A tryptophan on one of the target's helices is the landmark of this binding site. The same surface offers hydrophobic phenylalanine, leucine and isoleucine side chains, mixed with charged glutamates, lysines and arginines. The target is an Rha family transcriptional regulator from Enterobacterales, and the binder is a 123-residue nanobody.

Target sequence: MTMQSNNIDLMNDKLVDMVFITEFTGLSDKWFYKLISEGKFPKPIKLGRSSRWKESELKEWLYERIEQSRL

Starting nanobody: QVQLQESGGGLVQAGGSLRLSCAASGRDVDLAFMGWFRQAPGKEREFVTAINWKTGFTNYADSVKGRFTISRDNAKNTAYLQMNSLKPEDTAVYYCAGLQRVYDESEEPDFYWGQGTQVTVSS

This is the structural model for those sequences.
Amino acid sequence: MTMQSNNIDLMNDKLVDMVFITEFTGLSDKWFYKLISEGKFPKPIKLGRSSRWKESELKEWLYERIEQSRL
Amino acid sequence: QVQLQESGGGLVQAGGSLRLSCAASGRDVDLAFMGWFRQAPGKEREFVTAINWKTGFTNYADSVKGRFTISRDNAKNTAYLQMNSLKPEDTAVYYCAGLQRVYDESEEPDFYWGQGTQVTVSS
């Protein structure tokens, strides 16, 4: 694995916390932690005790949920 | 059960503007958010923008920041997308999406989306 792949992701992608995710979606943190435990939402990036996600991961999750709602 | 109706698409010259609307109707409409995704031919659907229904918090894809503005009218359960400075790469079918609010973590929120409205930006 090269630093270039990680650099591109970090330079072009924001890290967000659960407060951002709940504000963005209007859904509670408990719902997202349930999804994480079920493998239905990405696991966080751990920065010490802090949890972060890529903003793009949140948006991809929304896209996938919309795709599934069509089934 | 919520129904979403998009409107406002059409053909416009590059540099022009369009305004999309998305009206939510149905029994017990209680949205967590509303927003838009778009899909160009042969491409996957991508996020454009969304607004938190209660707080008004907005988020935009980087490709549309500064050109597109989302707003809402809570009384009409309607979201609006003002698209300015349109570019040919904005050409796509725009799909309104909505997320129903849930209050119980055991419930799965319903996602709704419409049939889409075509936006075509000519050079």

All structures and effects on binding here are computed, and none has been tested experimentally. Residues are numbered sequentially along each chain, without an antibody numbering scheme. Each design alters the best nanobody so far, called the parent, so changed residues always belong to the binder.

In the binder's CDR2 and CDR3 loops, Asn52 and Arg101 hydrogen-bond to the target backbone at Glu23 and Gly26, respectively. How would Asn52Ile/Arg101Gln change the interaction? It is predicted to weaken it, and no reliable binding position emerges. Isoleucine's side chain cannot hydrogen-bond and glutamine has less reach than arginine, so either could be responsible.

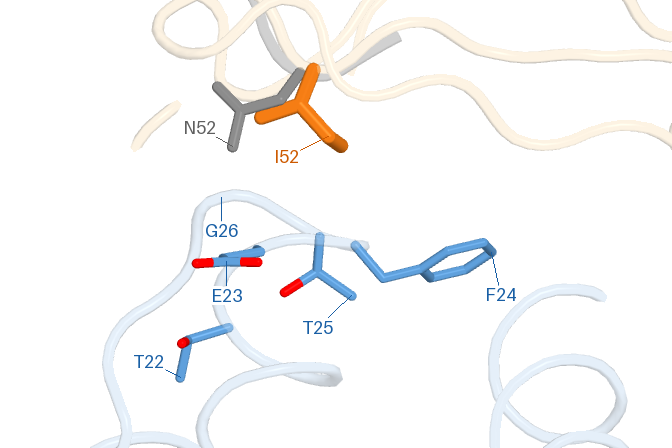
Asn52Ile near target Glu23 and Gly26, with the old side chain in gray, the new one in orange and target residues in blue. Here and below, any dashes link polar atoms that lie close in one sampled model; only those that persist from model to model count as bonds in the text.

Phe33 in CDR1 rests on target Thr25 and Leu62. In CDR3, Glu105 touches target Lys30, and Phe111 meets target Leu62, Arg65 and Ile66. Is Phe33Trp/Glu105Asn/Phe111Tyr predicted to improve on the parent? Yes, greatly, and it becomes the new parent.

Trp33 keeps the old contacts, adds target Phe24 and Ile66, and hydrogen-bonds to the Phe24 backbone. Tyr111 hydrogen-bonds to target Arg65 and trades Leu62 for Ser69, while Asn105 touches target Lys30 and Trp31. Both new aromatics combine packing with a polar group, which probably helps, though this design cannot divide the credit.

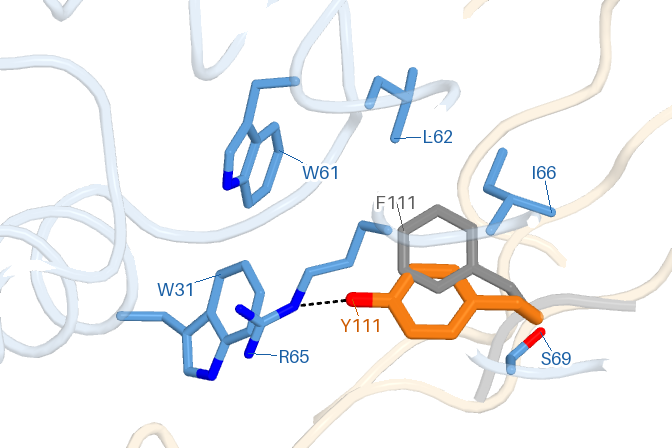
Phe111Tyr beside target Leu62, Arg65, Ile66 and Ser69.

Phe57 in CDR2 lies against target Phe20, Glu23 and Phe24. Would Trp33Phe/Phe57Tyr/Asn105Glu, which also reverses two of those changes, bind any differently? Yes, more weakly in the prediction. Phe33 lacks the backbone hydrogen bond and the reach to target Ile66, and Tyr57 loses target Phe20. Losing the tryptophan is a plausible cause, but it is not isolated.

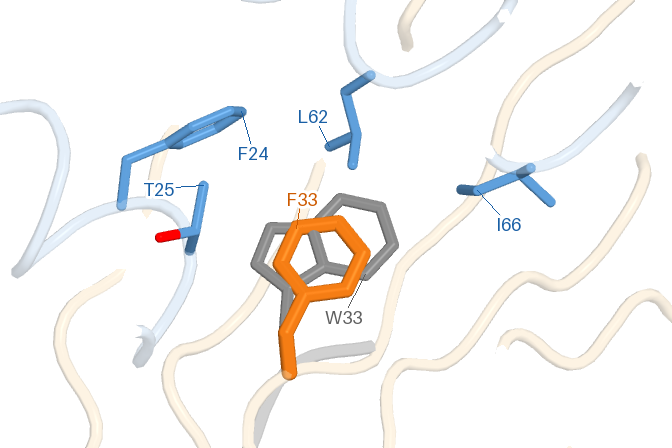
Trp33Phe with target Phe24, Thr25, Leu62 and Ile66.

The binder's Asn59 touches target Phe24 and hydrogen-bonds to target Glu55 and Lys59. In CDR3, Ser106 grazes target Lys34, and Pro109 sits on target Leu27 and Trp31. Does Asn59Lys/Ser106Gly/Pro109Thr leave binding intact? No, predicted binding is badly impaired, with no convincing complex. The new lysine may be repelled by target Lys59, and the other changes may loosen CDR3.

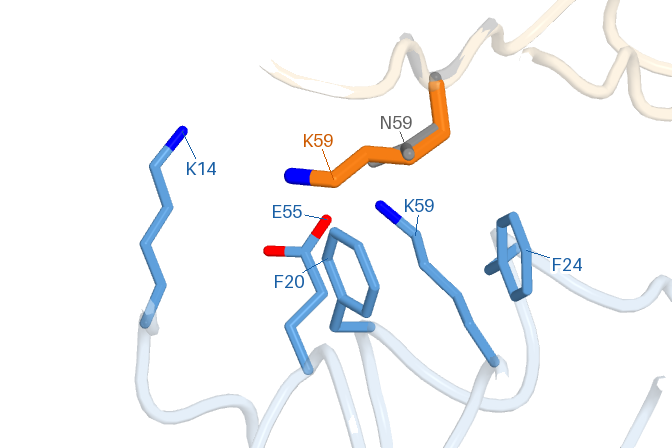
Asn59Lys laid onto the parent's pose, near target Phe24, Glu55 and Lys59.

Asn52 and Thr55 both hydrogen-bond to target Glu23, while Leu99 in CDR3 contacts target Leu27, Leu62 and Ile66. What would Asn52Tyr/Thr55Val/Leu99Ile do to the interaction? It is expected to weaken it sharply, and the binder's placement becomes uncertain. Valine lacks threonine's hydroxyl and tyrosine is much bulkier than asparagine, so the hold on Glu23 may be what suffers.

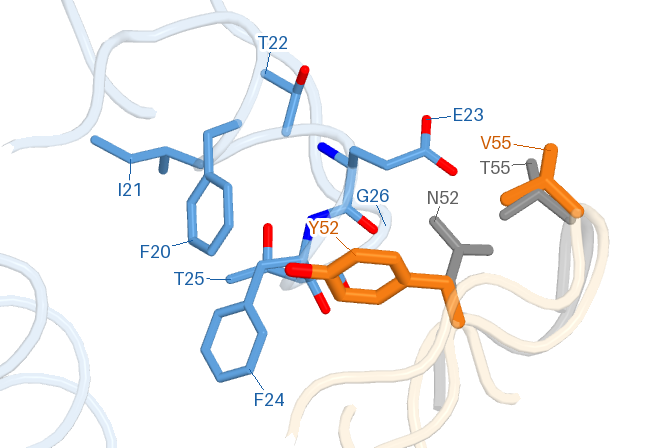
Asn52Tyr and Thr55Val laid onto the parent's pose, around target Glu23 and Phe24.

Asn105 touches target Lys30 and Trp31, Ser106 brushes target Lys34, and Tyr111 hydrogen-bonds to target Arg65. Is Asn105Glu/Ser106Asp/Tyr111Phe a predicted improvement? No, it is a large step backward. Two added negative charges or the missing hydroxyl could unsettle CDR3, but there is no dependable structure to tell them apart.

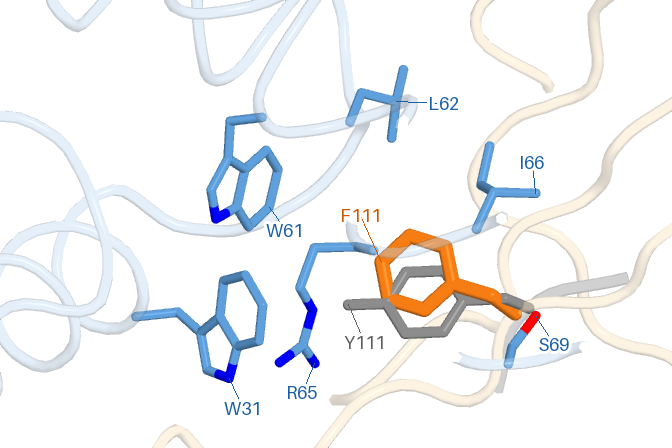
Tyr111Phe near target Arg65, Ile66 and Ser69.

Ala32 in CDR1 sits against target Gly26. Would Ala32Val bind any differently from the parent? Yes, it is predicted to bind far more weakly, with no well-defined fit. Glycine lets a partner come right up to the backbone, so there is probably no room for valine's branched side chain.

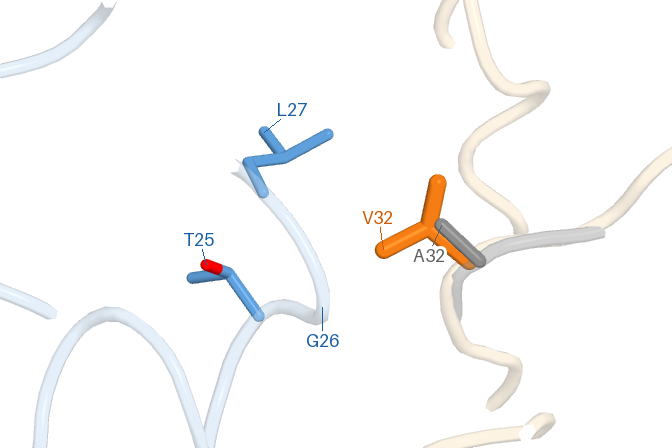
Ala32Val laid onto the parent's pose, next to target Thr25, Gly26 and Leu27.

Ser106 only just reaches target Lys34. Does Ser106Thr preserve binding? Yes, predicted binding is essentially untouched, and the parent stays. Thr106 skims target Trp31 and Lys34, while the binder's Asn105 loses its Trp31 contact. Such a lightly engaged position apparently has space for another methyl group.

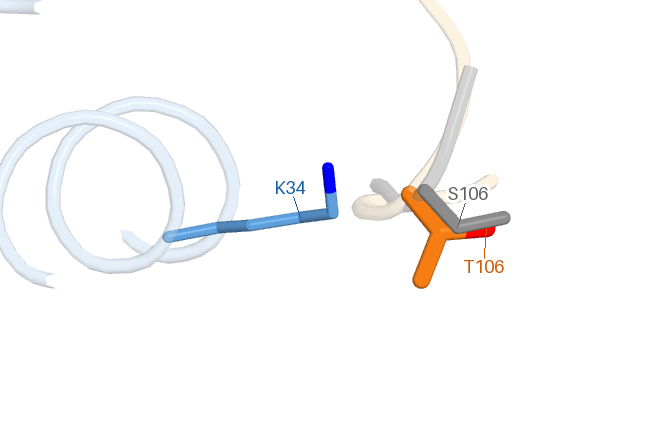
Ser106Thr beside target Lys34.

Leu99 nestles among target Leu27, Leu62 and Ile66, while Ser106 remains at the fringe by target Lys34. How would Leu99Ser/Ser106Glu affect the interaction? It would greatly weaken it, according to the prediction, which finds no trustworthy arrangement. A small, polar serine probably leaves the hydrophobic patch poorly covered, although the glutamate may contribute.

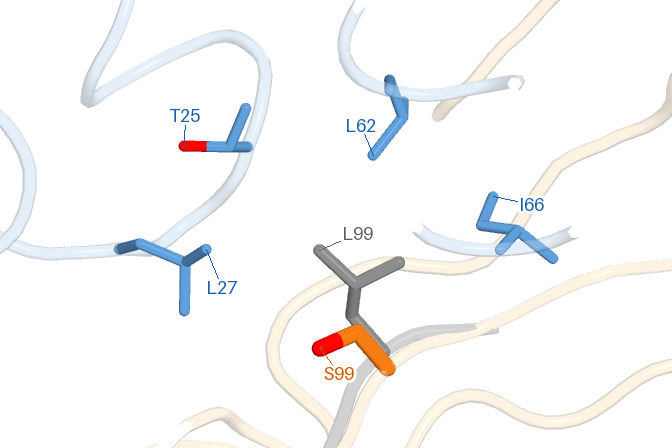
Leu99Ser among target Thr25, Leu27, Leu62 and Ile66.

Glu108 in CDR3 forms a salt bridge with target Arg65. Is Glu108Pro expected to beat the parent? No, it falls far behind, and its binding position is unresolved. Proline both removes the charge and restricts the backbone, so the cost could come from the salt bridge, the loop's shape or both.

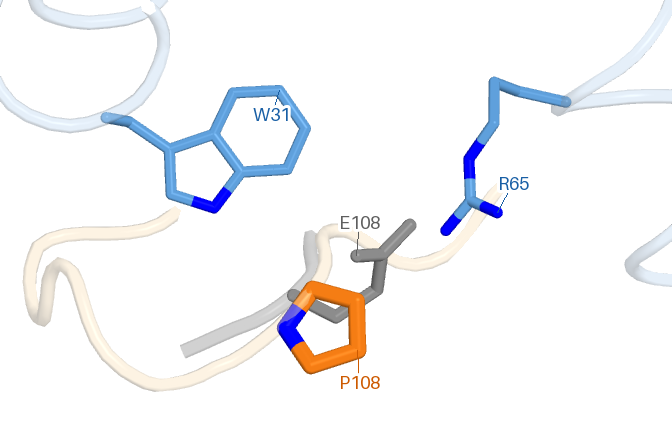
Glu108Pro with target Trp31 and Arg65.

Would Leu99Asp, replacing only the leucine that meets target Leu27, Leu62 and Ile66, make a difference? Yes, computed binding is much weaker, and no credible complex forms. Burying a carboxylate among hydrocarbon side chains is costly, which suggests that this position needs to be hydrophobic.

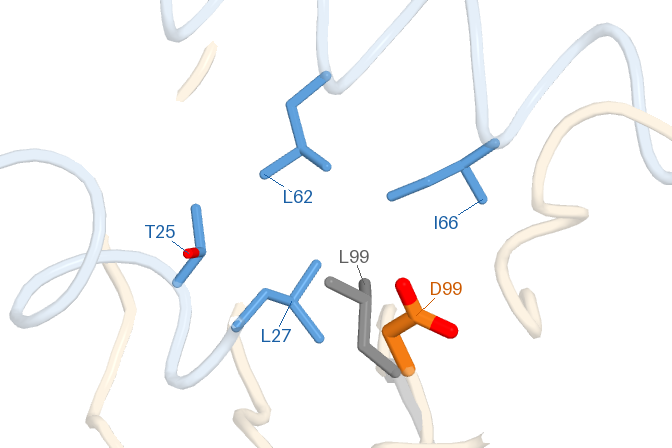
Leu99Asp laid onto the parent's pose, facing target Leu27, Leu62 and Ile66.

Tyr103 in CDR3 makes no consistent contact with the target. Does Tyr103Asp leave binding intact? Yes, and it improves it in the prediction, making this the new parent. Asp103 has no steady partner either, but the binder's Asn105 moves from target Lys30 and Trp31 to Ser28, gaining a backbone hydrogen bond. The benefit may come through loop shape, as no direct contact explains it.

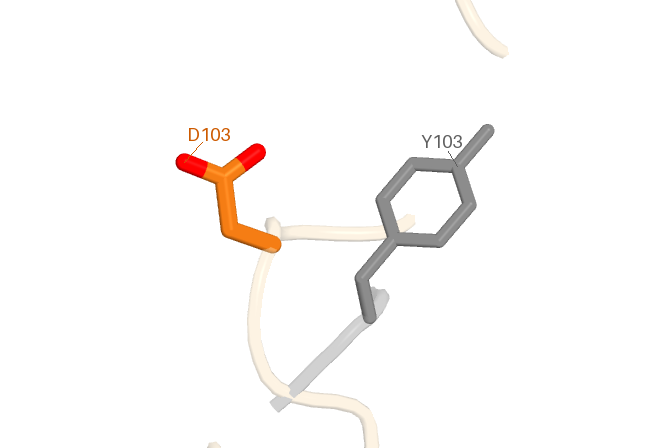
Tyr103Asp, with no target residue near enough to draw.

In this parent, Asn52 and Arg101 hydrogen-bond to the target backbone at Glu23 and Gly26, and Ser106 lightly brushes target Trp31 and Lys34. How would Asn52Gly/Arg101Leu/Ser106Asn change the interaction? It is predicted to weaken it severely, leaving no clear docking position. Neither glycine nor leucine can supply those side-chain hydrogen bonds, a likely part of the cost.

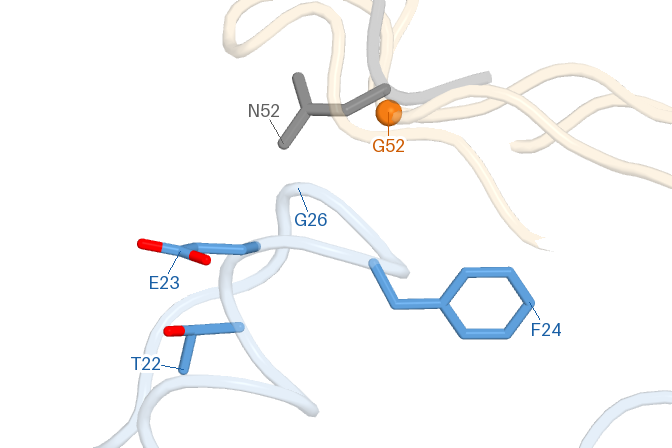
Asn52Gly near target Thr22, Glu23, Phe24 and Gly26.

Is Asn52Gln, which lengthens the side chain bonded to target Glu23 by one carbon, a predicted improvement? No, it is a major setback. Gln52 touches target Gly26 and no longer makes the backbone bond. The binder's Thr55 also loses Glu23, and its Tyr111 loses the hydrogen bond to target Arg65. The amide is unchanged, so its reach appears to be what matters.

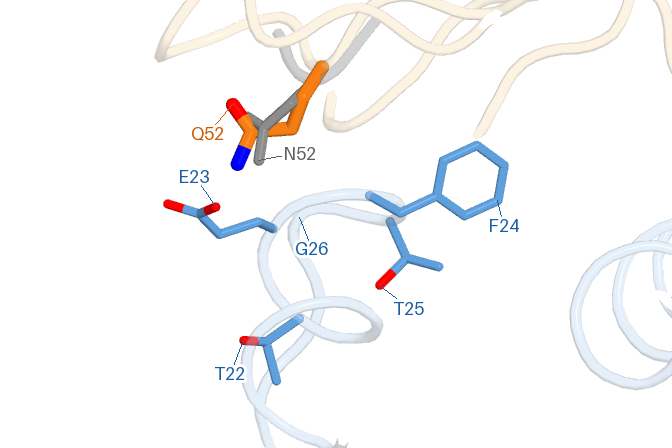
Asn52Gln alongside target Glu23, Thr25 and Gly26.

Trp33 covers target Phe24, Thr25, Leu62 and Ile66, and Arg101 bonds to the backbone of target Gly26. Would Trp33Glu/Arg101Leu bind any differently? Yes, far more weakly as modelled, and its contacts cannot be assigned reliably. Putting a charge where a large ring covered hydrophobic surface is probably harmful, though the arginine is lost too.

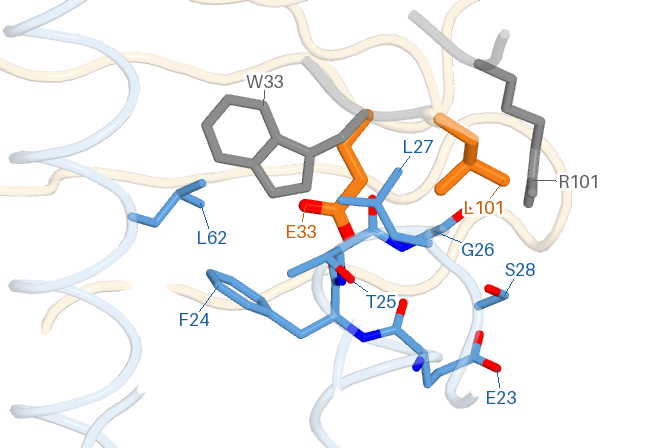
Trp33Glu and Arg101Leu laid onto the parent's pose, near target Phe24, Gly26 and Leu62.

Tyr111 lies along target Arg65, Ile66 and Ser69, hydrogen-bonding to the arginine. Does Tyr111Phe alone leave binding intact? No, it heavily impairs predicted binding. Phe111 gains target Leu62 and a backbone hydrogen bond to Ser69, but loses the bond to Arg65. The binder's Leu99 also comes away from target Leu62 and Ile66, suggesting that the hydroxyl influences how the wider loop sits.

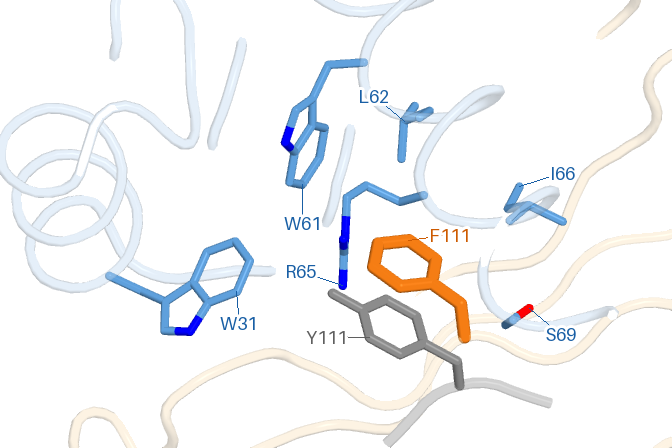
Tyr111Phe among target Leu62, Arg65, Ile66 and Ser69.

Trp33 bonds to the backbone of target Phe24, Pro109 rests on target Leu27 and Trp31, and Tyr111 meets target Arg65, Ile66 and Ser69. What would Trp33Tyr/Pro109Val/Tyr111Glu do to the interaction? It is expected to weaken it drastically, with no settled binding mode. Replacing three rings at once probably disrupts the packing, but no single change can be blamed.

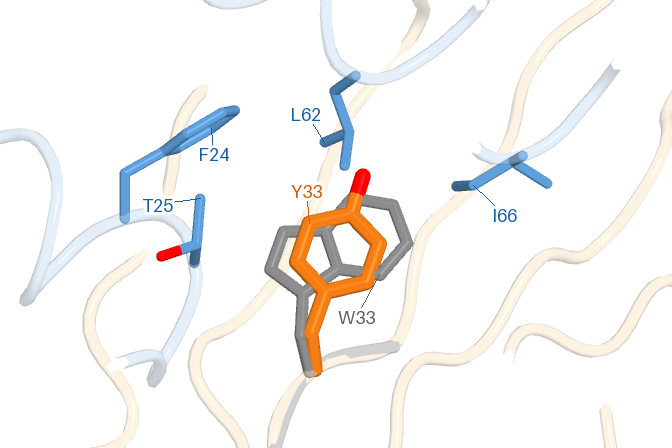
Trp33Tyr facing target Phe24, Thr25, Leu62 and Ile66.

Leu99 contacts target Leu27, Leu62 and Ile66, and Ser106 grazes target Trp31 and Lys34. Is Leu99Ile/Ser106Thr predicted to improve on the parent? Yes, and both changes are carried forward.

Ile99 keeps the same hydrophobic partners, while Thr106 rests on target Lys30 and makes a backbone hydrogen bond to Lys34. The binder's framework Trp113 gains target Glu67 and a bond to the Ile66 backbone. Its Tyr111 loses the hydrogen bond to target Arg65, so that bond is apparently dispensable here. Since Ser106Thr alone was neutral in an earlier parent, the gain may reflect isoleucine's shape or the combination.

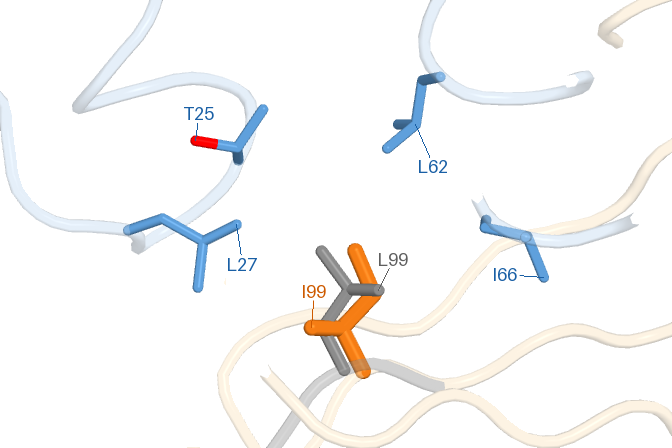
Leu99Ile with target Thr25, Leu27, Leu62 and Ile66.

Phe57 touches target Phe20, Glu23 and Phe24, and Asn105 touches target Ser28. Would Phe57His/Asn105Gln bind any differently? No, predicted binding is about the same, so the parent stays. Gln105 keeps target Ser28, while His57 retains only target Glu23. The contacts do not explain why losing the aromatic packing costs so little.

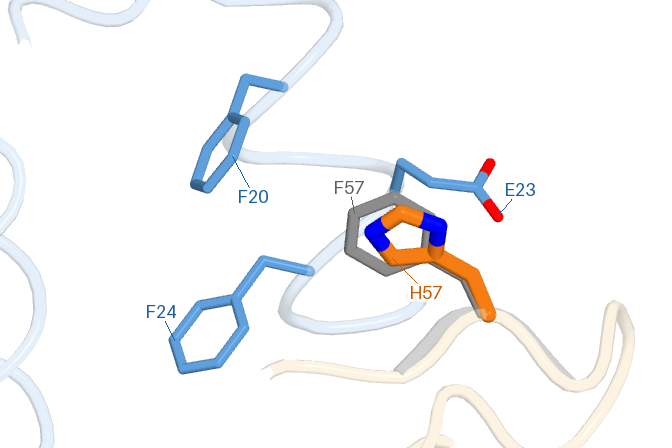
Phe57His beside target Phe20, Glu23 and Phe24.

The best design overall carries Phe33Trp/Leu99Ile/Tyr103Asp/Glu105Asn/Ser106Thr/Phe111Tyr. Its interface is modelled with confidence, and it is predicted to bind far better than the starting nanobody.

Final sequence: QVQLQESGGGLVQAGGSLRLSCAASGRDVDLAWMGWFRQAPGKEREFVTAINWKTGFTNYADSVKGRFTISRDNAKNTAYLQMNSLKPEDTAVYYCAGIQRVDDNTEEPDYYWGQGTQVTVSS

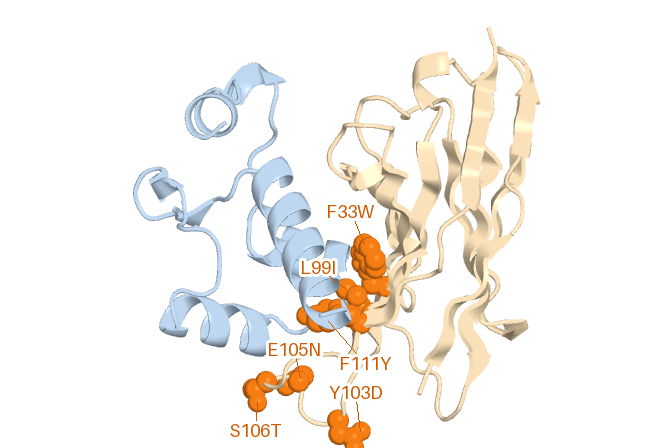
The whole final complex, with the target in pale blue, the binder in pale orange and side chains that differ from the start as orange spheres.

The predictions favor a binder that covers the target's hydrophobic Phe24, Leu27, Trp31, Leu62 and Ile66. On the nanobody, that work falls mainly to Trp33, an aliphatic residue at 99 (isoleucine in the best design), Pro109 and Tyr111, supported by framework Phe47 and Trp113. Single changes argue for a small alanine at 32, a short asparagine at 52, tyrosine over phenylalanine at 111 and aspartate over tyrosine at 103. The best design also keeps the binder's Glu108 paired with target Arg65, along with the hydrogen bonds from its own Thr55, Asn59 and Arg101.

Binder positions 57, 105 and 106 appear to allow some variation. Elsewhere, the predictions disfavor putting charge into the hydrophobic patch, adding bulk against target Gly26, lengthening the side chain that meets the target's Glu23 backbone, and trading the binder's salt-bridging Glu108 for proline.